# A nanobody against the helices and loop of a YdcF family protein

A surface that mixes hydrocarbon with charge asks two things of a binder: to shield the nonpolar groups from water, and to leave the polar ones with either solvent or a partner. This site on a YdcF family protein from Geodermatophilaceae posed that problem, with prolines, leucines and alanines lying among charged residues on helices and an adjoining loop. All structures and binding effects described here were computed, not measured.

Target sequence: MPSRGEGGAAPRVRPRWAVLRRRRTWVAAAAGGAVLVTGAALHYLVFPSSDPGLPADAVVVLAGDPEVRLPVALQLAGAGPGLLVVSAADGEVNAPARALCEAPPRDVVVLCFEPEAPQSTRTEAQAIGELVEERGWTHVTVVTSTFHMARADLLVGRCTDAEVAVVEARPRLSGVQWARQVAAEVGGLGGALFSDPC

Starting nanobody sequence: QVQLQESGGGLVQPGGSLRLSCAASGTGSNLFFAGWYRQAPGKERELVASIFGEDYKDYAESVEGRFTISRDNVKNTLYLQMNSLKPEDTAMYYCRDYSTDSWGQGTQVTVSS

Co-folded model of the target and the binder:
């Protein structure tokens, strides 16, 4: 008769080296993930490739950072199509862009639009898409701040079949300000993944 | 608050020169995007010259080649150098800062023989 012993296997205790090896694996995975995220942010948001911007049927400047964006957009429009499309979005920060609508230079035709409320890059992209269709443009250049280029390219590209070039206007920011802008743009890109195409 | 103070106007003979100045004070104004306007008696205010950033300058056709807009970033002052003045240049001249949408009180320029 085989006897059944009570107290068979003791409760399994995980060896401390197995717990430490699991932590090292998770720490290594987290470090690898952080390197990839940091590298992607540097490549797409901090040091993106800027397009040449010409030839173009129109140069569009998105609202915001007018001291950074407007000089680049004016030079590019003047060197190319002679047409600058300006987002006349509300707010004191955008006052210089709206002033350009009231007092355009002689060398460049200025065409202004107001994005639909609530005003956003998405409603700017929709207005640009409507202008492209109305005017029969095939090449549009968008000027925006460095950190915004990826989201602007995505949102404007969704609203038109025209070729969209995005040209950098690089702001002078501190490291903290760069981190804030990158974080905001990562959030905006995430939100764009859940929004309608146009 | 931004305050703009024009100066340099006066009475001058045809063919003469004047240099207008617009000094900006207060927060937010650097005259980086700015312009000069004028209003003659019985006429609407018109743009004379604009500066957009460092090097983008634009002039009304009636003054091109005679007037020069410039900015001194250290003094935070906008200038209008007016050469070869004509009687039709007689007007009140105003400075505008586009960044704050602010206007000065004006300086009178009178060109009379």
């Amino acid at each position: 008769m085989p006897s059944r012993g009570e107290g068979g296997a003791a409760p399994r205790v995980r060896p401390r080296w197995a717990v430490l090896r699991r932590r090292r694996t998770w720490v290594a995975a987290a470090a690898g993930g952080a390197v990839l995220v940091t590298g992607a942010a540097l490549h797409y948001l901090v040091f993106p490739s800027s397009d040449p911007g010409l030839p173009a049927d129109a140069v569009v400047v998105l609202a915001g950072d007018p001291e950074v964006r407007l000089p680049v957009a004016l030079q590019l429009a003047g060197a190319g199509p002679g047409l600058l499309v300006v987002s006349a979005a509300d707010g004191e920060v955008n006052a210089p862009a709206r002033a350009l609508c009231e007092a355009p230079p002689r060398d460049v035709v200025v065409l202004c639009f107001e994005p639909e409320a609530p005003q956003s890059t998405r409603t700017e992209a929709q207005a640009i898409g409507e202008l492209v269709e109305e005017r029969g443009w095939t090449h549009v250049t968008v000027v925006t701040s460095t950190f915004h280029m990826a989201r602007a390219d995505l949102l404007v590209g969704r609203c038109t079949d025209a070729e969209v070039a995005v040209v950098e206007a690089r702001p002078r920011l501190s490291g903290v300000q760069w981190a804030r802008q990158v974080a905001a743009e990562v959030g905006g890109l995430g939100g764009a993944l859940f929004s309608d195409p146009c | 608050q931004v305050q703009l103070q024009e100066s340099g106007g006066g009475l001058v003979q045809p063919g003469g020169s004047l240099r207008l100045s617009c000094a900006a004070s207060g927060t937010g104004s650097n005259l980086f995007f700015a312009g000069w306007y004028r209003q003659a008696p019985g006429k609407e205010r018109e743009l004379v010259a604009s500066i957009f950033g460092e090097d983008y300058k634009d002039y009304a056709e009636s003054v091109e080649g005679r007037f020069t807009i410039s900015r001194d970033n250290v003094k935070n002052t906008l200038y209008l150098q007016m050469n070869s003045l004509k009687p039709e240049d007689t007007a009140m001249y105003y400075c505008r800062d586009y960044s704050t949408d602010s206007w000065g009180q004006g300086t009178q320029v009178t060109v009379s023989s």

Residues are numbered sequentially along each chain, not by an antibody scheme. The starting nanobody was the first working design, and each trial was made from, and compared with, the working design of the moment.

## CDR2 and the aromatic side chains of the binder

The first trial combined F52→R and Y56→D in the binder's CDR2. Both rings had rested on the target's L74, with F52 also touching L100 and Y56 touching P105. Introduced into this binder, the pair was a large predicted setback for binding. No reliable complex emerged, plausibly because charged groups are costly to bury against leucine and proline.

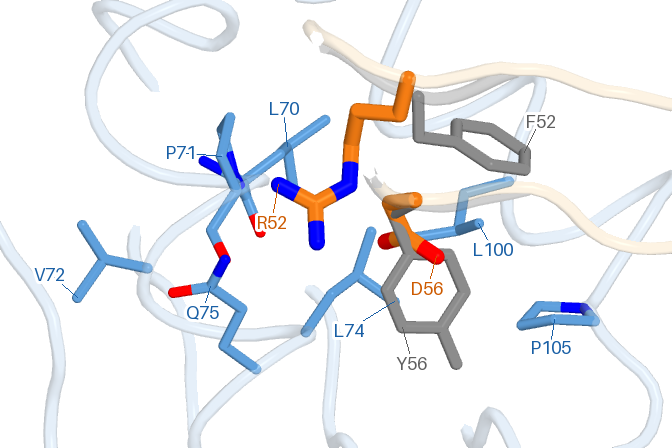
F52→R and Y56→D overlaid on the earlier pose near the target's L74, L100 and P105, with old side chains gray, new ones orange and target residues blue. Here and below, any dashes link polar atoms that lie close in one sampled model; a bond that most other predictions lack is treated as absent in the text.

Next came D58→W and Y98→L. The binder's D58 had lain against the target's P105 and R106, hydrogen bonding to the R106 backbone but sitting near the like charge of D107. Y98, in CDR3, had touched the target's A99. Compared with the working design, this variant showed a large loss of predicted affinity. Its placement was uncertain, and either a bulky indole at the loop or the missing tyrosine ring could have been responsible.

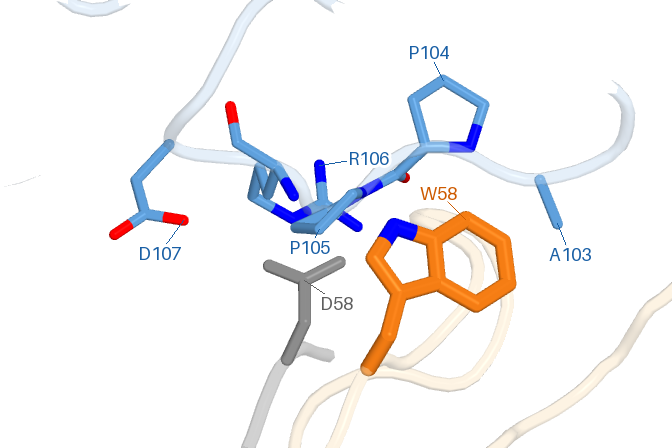
D58→W beside the target's P105, R106 and D107.

The third trial made F32→D and F33→D in CDR1. F32 had touched the target's E67, while F33 had covered P66, E67, L70, P71 and P96. With these mutations came a steep decline in predicted binding, and no dependable pose. Carboxylates probably made poor cover for a largely nonpolar patch and may also have been repelled by E67.

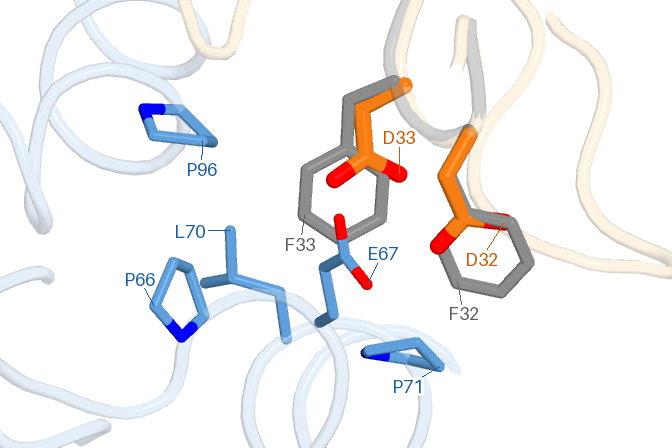
F32→D and F33→D overlaid on the earlier pose near the target's P66, E67, L70, P71 and P96.

Y56→P changed only the binder ring that met the target's L74 and P105. It was a predicted setback for binding, and the complex could not be modelled with confidence. Proline has little reach and restricts the backbone, so it may have both surrendered contact and distorted CDR2.

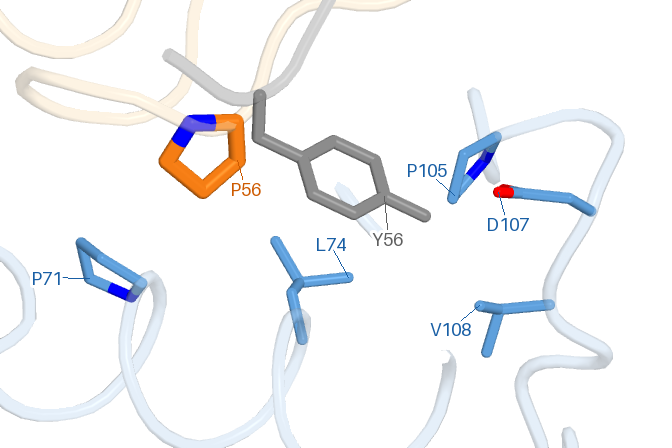
Y56→P near the target's L74, P105 and D107.

G53→Y placed a ring where the binder's glycine had only grazed the target's P71. The variant showed lower predicted affinity than the working design and had no well-defined pose. There may have been no room for the ring, or the loop may have needed glycine's flexibility.

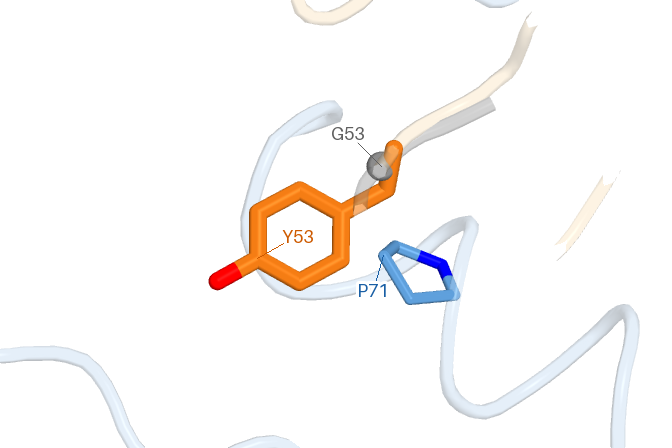
G53→Y beside the target's P71.

The sixth trial paired F33→K with F52→I, replacing the binder rings that lay on the target's P66–P71 stretch and P96, and on L74 and L100, respectively. The result was a sharp decline in predicted binding, without a trustworthy pose. A charged lysine on the proline-rich patch was a likely liability, although the trial did not separate the two mutations.

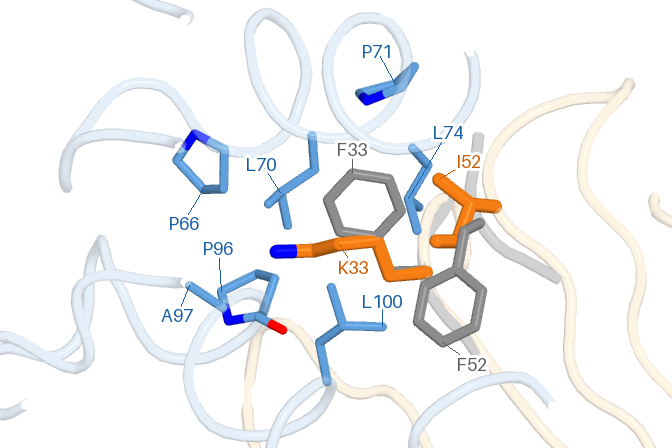
F33→K and F52→I overlaid on the earlier pose near the target's L70, P71, L74, P96 and L100.

## The target's P104–D107 loop and the surface around P96

Y56→H and D58→N were then tried together. The binder's Y56 had touched the target's L74 and P105, and D58 had bonded to the R106 backbone close to D107. Introduced into this binder, the pair was a predicted improvement for binding, and it entered the working design.

H56 kept the tyrosine's contacts and added a hydrogen bond to the target's D107, while N58 lay against P104 and P105 and bonded to the P104 backbone. The binder's F52 exchanged L74 for A99, and its Y59 lost a backbone hydrogen bond to R106. Giving D107 a partner and removing a nearby negative charge probably outweighed that loss, though neither mutation could be credited alone.

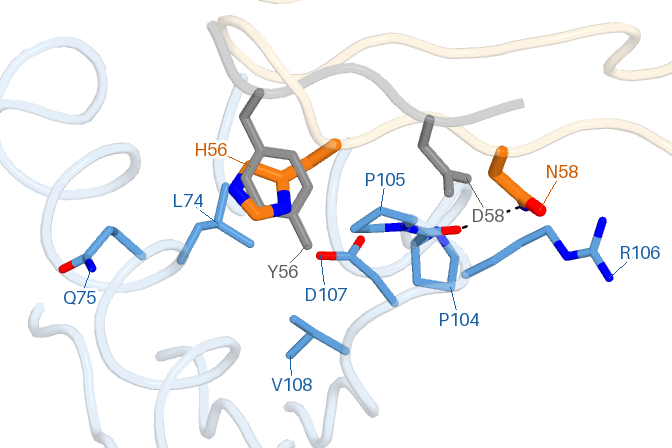
Y56→H and D58→N with the target's L74, P104, P105, R106 and D107.

S99→I, in the binder's CDR3, replaced a serine that had hydrogen bonded to the target's E67. Relative to the working design, predicted affinity fell. The isoleucine touched E67 and P96, but the binder's F33 lost contact with P66 and E67. A hydrocarbon could not replace the hydrogen bond, and its bulk may have displaced the neighbouring ring.

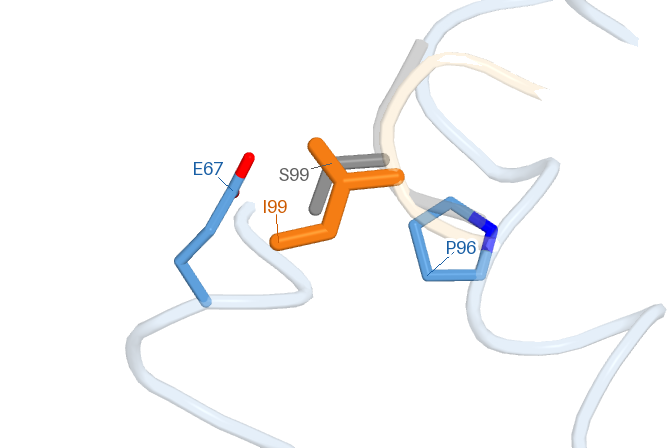
S99→I beside the target's E67 and P96.

F33→W enlarged the binder ring that covered the target's P66, E67, L70, P71 and P96. A large decline in predicted binding followed, with no convincing pose. Aromatic character was evidently not enough, and the fused rings may have been the wrong shape for the available space.

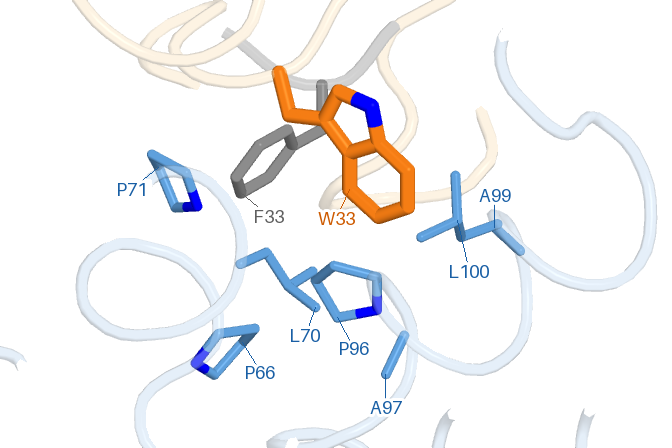
F33→W among the target's P66, L70, P71 and P96.

The tenth trial combined F52→L and H56→Q. The binder's F52 had rested on the target's A99 and L100, and H56 had touched L74 and P105 while bonding to D107. The pair was a major predicted setback for binding and left the pose unresolved. Glutamine can donate a hydrogen bond but may have packed less well than a flat, rigid imidazole. The leucine's share was unknown.

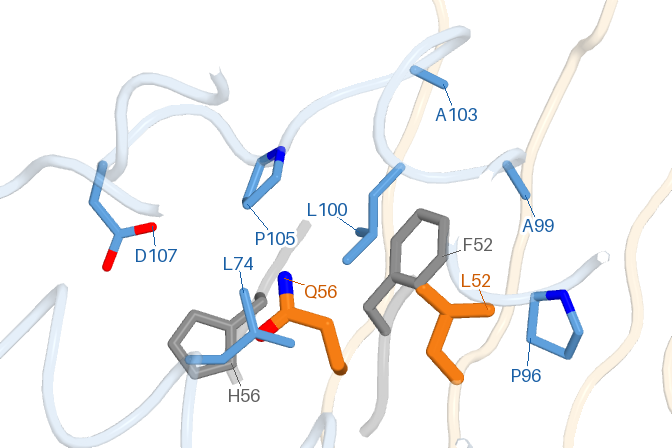
F52→L and H56→Q near the target's L74, A99, L100, P105 and D107.

Y98→Q altered the binder's tyrosine, which by then lay on the target's P96 and A99. Compared with the working design, the variant showed a large loss of predicted affinity and could not be placed reliably. A flexible amide was probably a poor substitute for a broad ring against these small nonpolar residues.

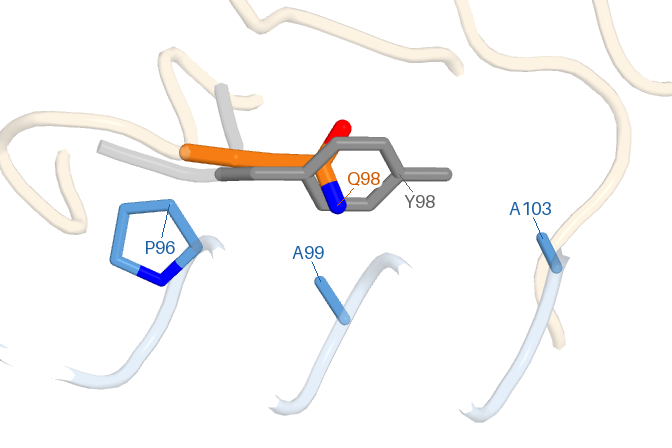
Y98→Q near the target's P96, A99 and A103.

H56→R and N58→F replaced the binder residues that had bonded to the target's D107 and P104 backbone, respectively, and that both touched P105. Predicted binding declined steeply, and no credible pose was found. Arginine could in principle pair with D107, but both replacements were larger and may have crowded the loop, and phenylalanine could not supply asparagine's hydrogen bond.

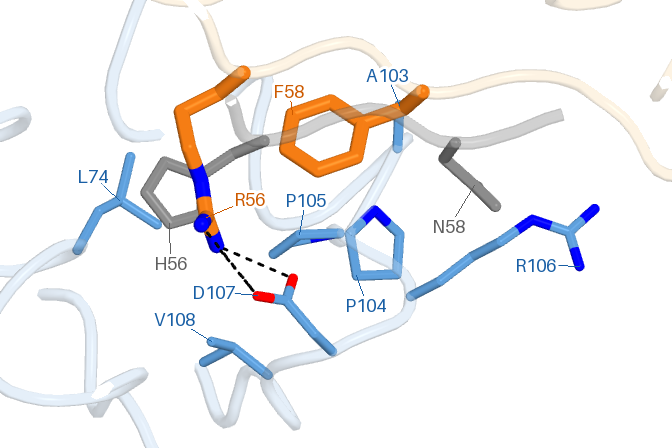
H56→R and N58→F beside the target's P104, P105, R106 and D107.

## CDR1 and CDR2 across the helices

The thirteenth trial brought together F52→I, E54→D and Y59→R. The binder's F52 had touched the target's A99 and L100, E54 had made no persistent contact, and Y59 had only brushed R106. Introduced into this binder, the set was a large predicted improvement for binding, and all three mutations were carried forward.

The nanobody settled into a shifted pose. I52 met the target's L74, while D54 remained free of lasting contacts and R59 still only brushed R106. The binder's F32 spread onto P66, P71 and P96, and F33 moved over to A99, L100 and A103. This redistribution of rings may have improved the fit, but the contacts did not reveal which mutation caused it. F52→I had also appeared in the sixth trial, whose result therefore could not be read as a general ban on isoleucine there.

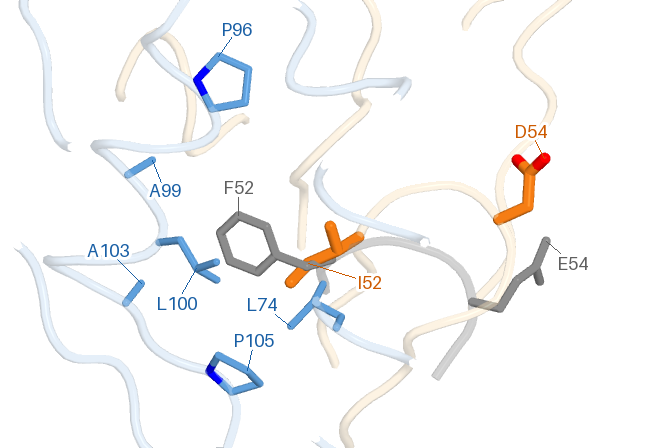
F52→I and E54→D near the target's L74, A99, L100 and P105.

F32→N, F33→W and Y98→H followed. In the shifted pose, the binder's F32 had covered the target's P66, E67, L70, P71 and P96, F33 had lain on A99, L100 and A103, and Y98 had touched A103. The variant showed far lower predicted affinity than the working design, with no secure pose. Losing the F32 ring probably uncovered the proline-rich patch, though either of the other mutations could have contributed.

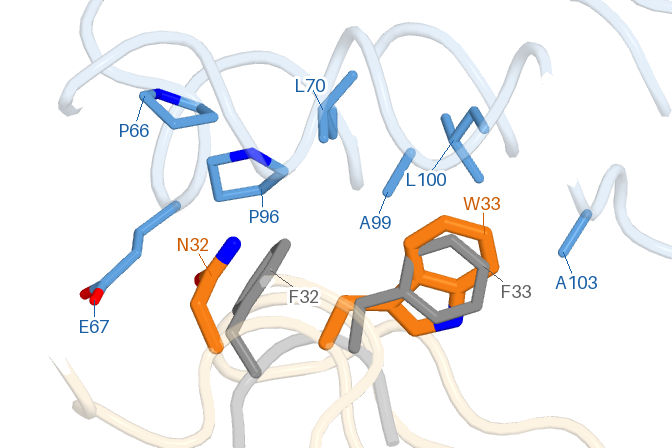
F32→N and F33→W near the target's P66, E67, L70, P96, A99 and L100.

F33→Y added a hydroxyl to the binder ring lying on the target's A99, L100 and A103. The result was an improvement in predicted binding, and the mutation joined the working design. Y33 kept those contacts and hydrogen bonded to the A103 backbone, so the gain plausibly came from adding a polar anchor without changing the ring. Elsewhere, the binder's I52 reached P105 and N58 bonded to D107, while F32 lost P66 and H56 lost P105.

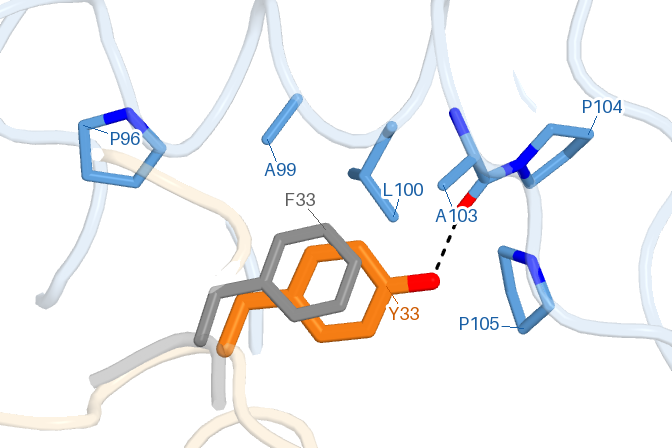
F33→Y with the target's A99, L100 and A103.

I52→N and S99→H changed the binder residues that had touched the target's L74 and P105, and P96, respectively. Together they were a large predicted setback for binding, and the pose became uncertain. An amide probably suited leucine and proline poorly, and histidine may have been too large for the serine's place.

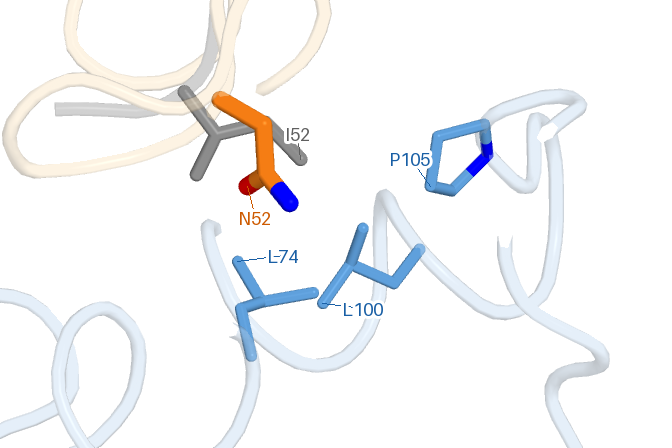
I52→N overlaid on the earlier pose near the target's L74, L100 and P105.

## What this target wants from a binder

The best design overall was that of the fifteenth trial, carrying F33→Y, F52→I, E54→D, Y56→H, D58→N and Y59→R. Its predicted binding was far better than that of the starting nanobody, and its interface was modelled with confidence.

Final sequence: QVQLQESGGGLVQPGGSLRLSCAASGTGSNLFYAGWYRQAPGKERELVASIIGDDHKNRAESVEGRFTISRDNVKNTLYLQMNSLKPEDTAMYYCRDYSTDSWGQGTQVTVSS

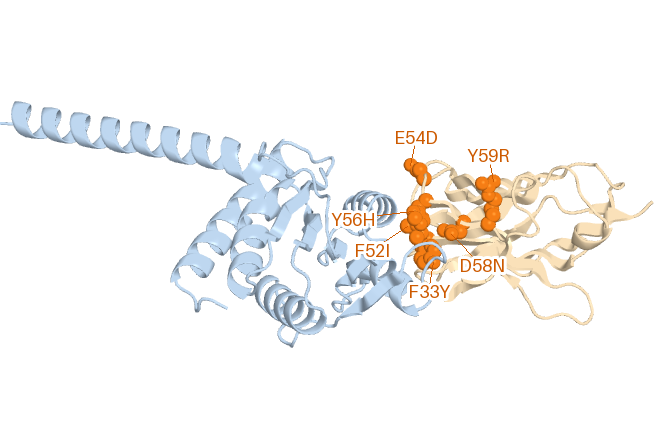
The final complex, with the target pale blue, the binder pale orange and side chains that differ from the start shown as orange spheres.

On the helices, the predictions favored nonpolar cover of the right shape. The binder's F32 lay on the target's E67, L70 and P71, Y33 covered A99, L100 and A103 while bonding to the A103 backbone, and I52 met L74 and P105. Tyrosine at binder position 98, finally against A103, was preferred to glutamine, and a small serine at position 99 to isoleucine.

At the polar edges, they favored compact hydrogen-bonding groups. The binder's H56 and N58 both engaged the target's D107, N30 bonded to E67, and the backbone of R59 bonded to R106. The value of the D54 and R59 side chains remained unexplained.

Among single mutations, the predictions disfavored tryptophan at binder position 33, tyrosine in place of G53 and proline at 56. Combined mutations also argued, less directly, against charged or amide side chains at 32 and 52, charges at 33 and bulky rings at 58.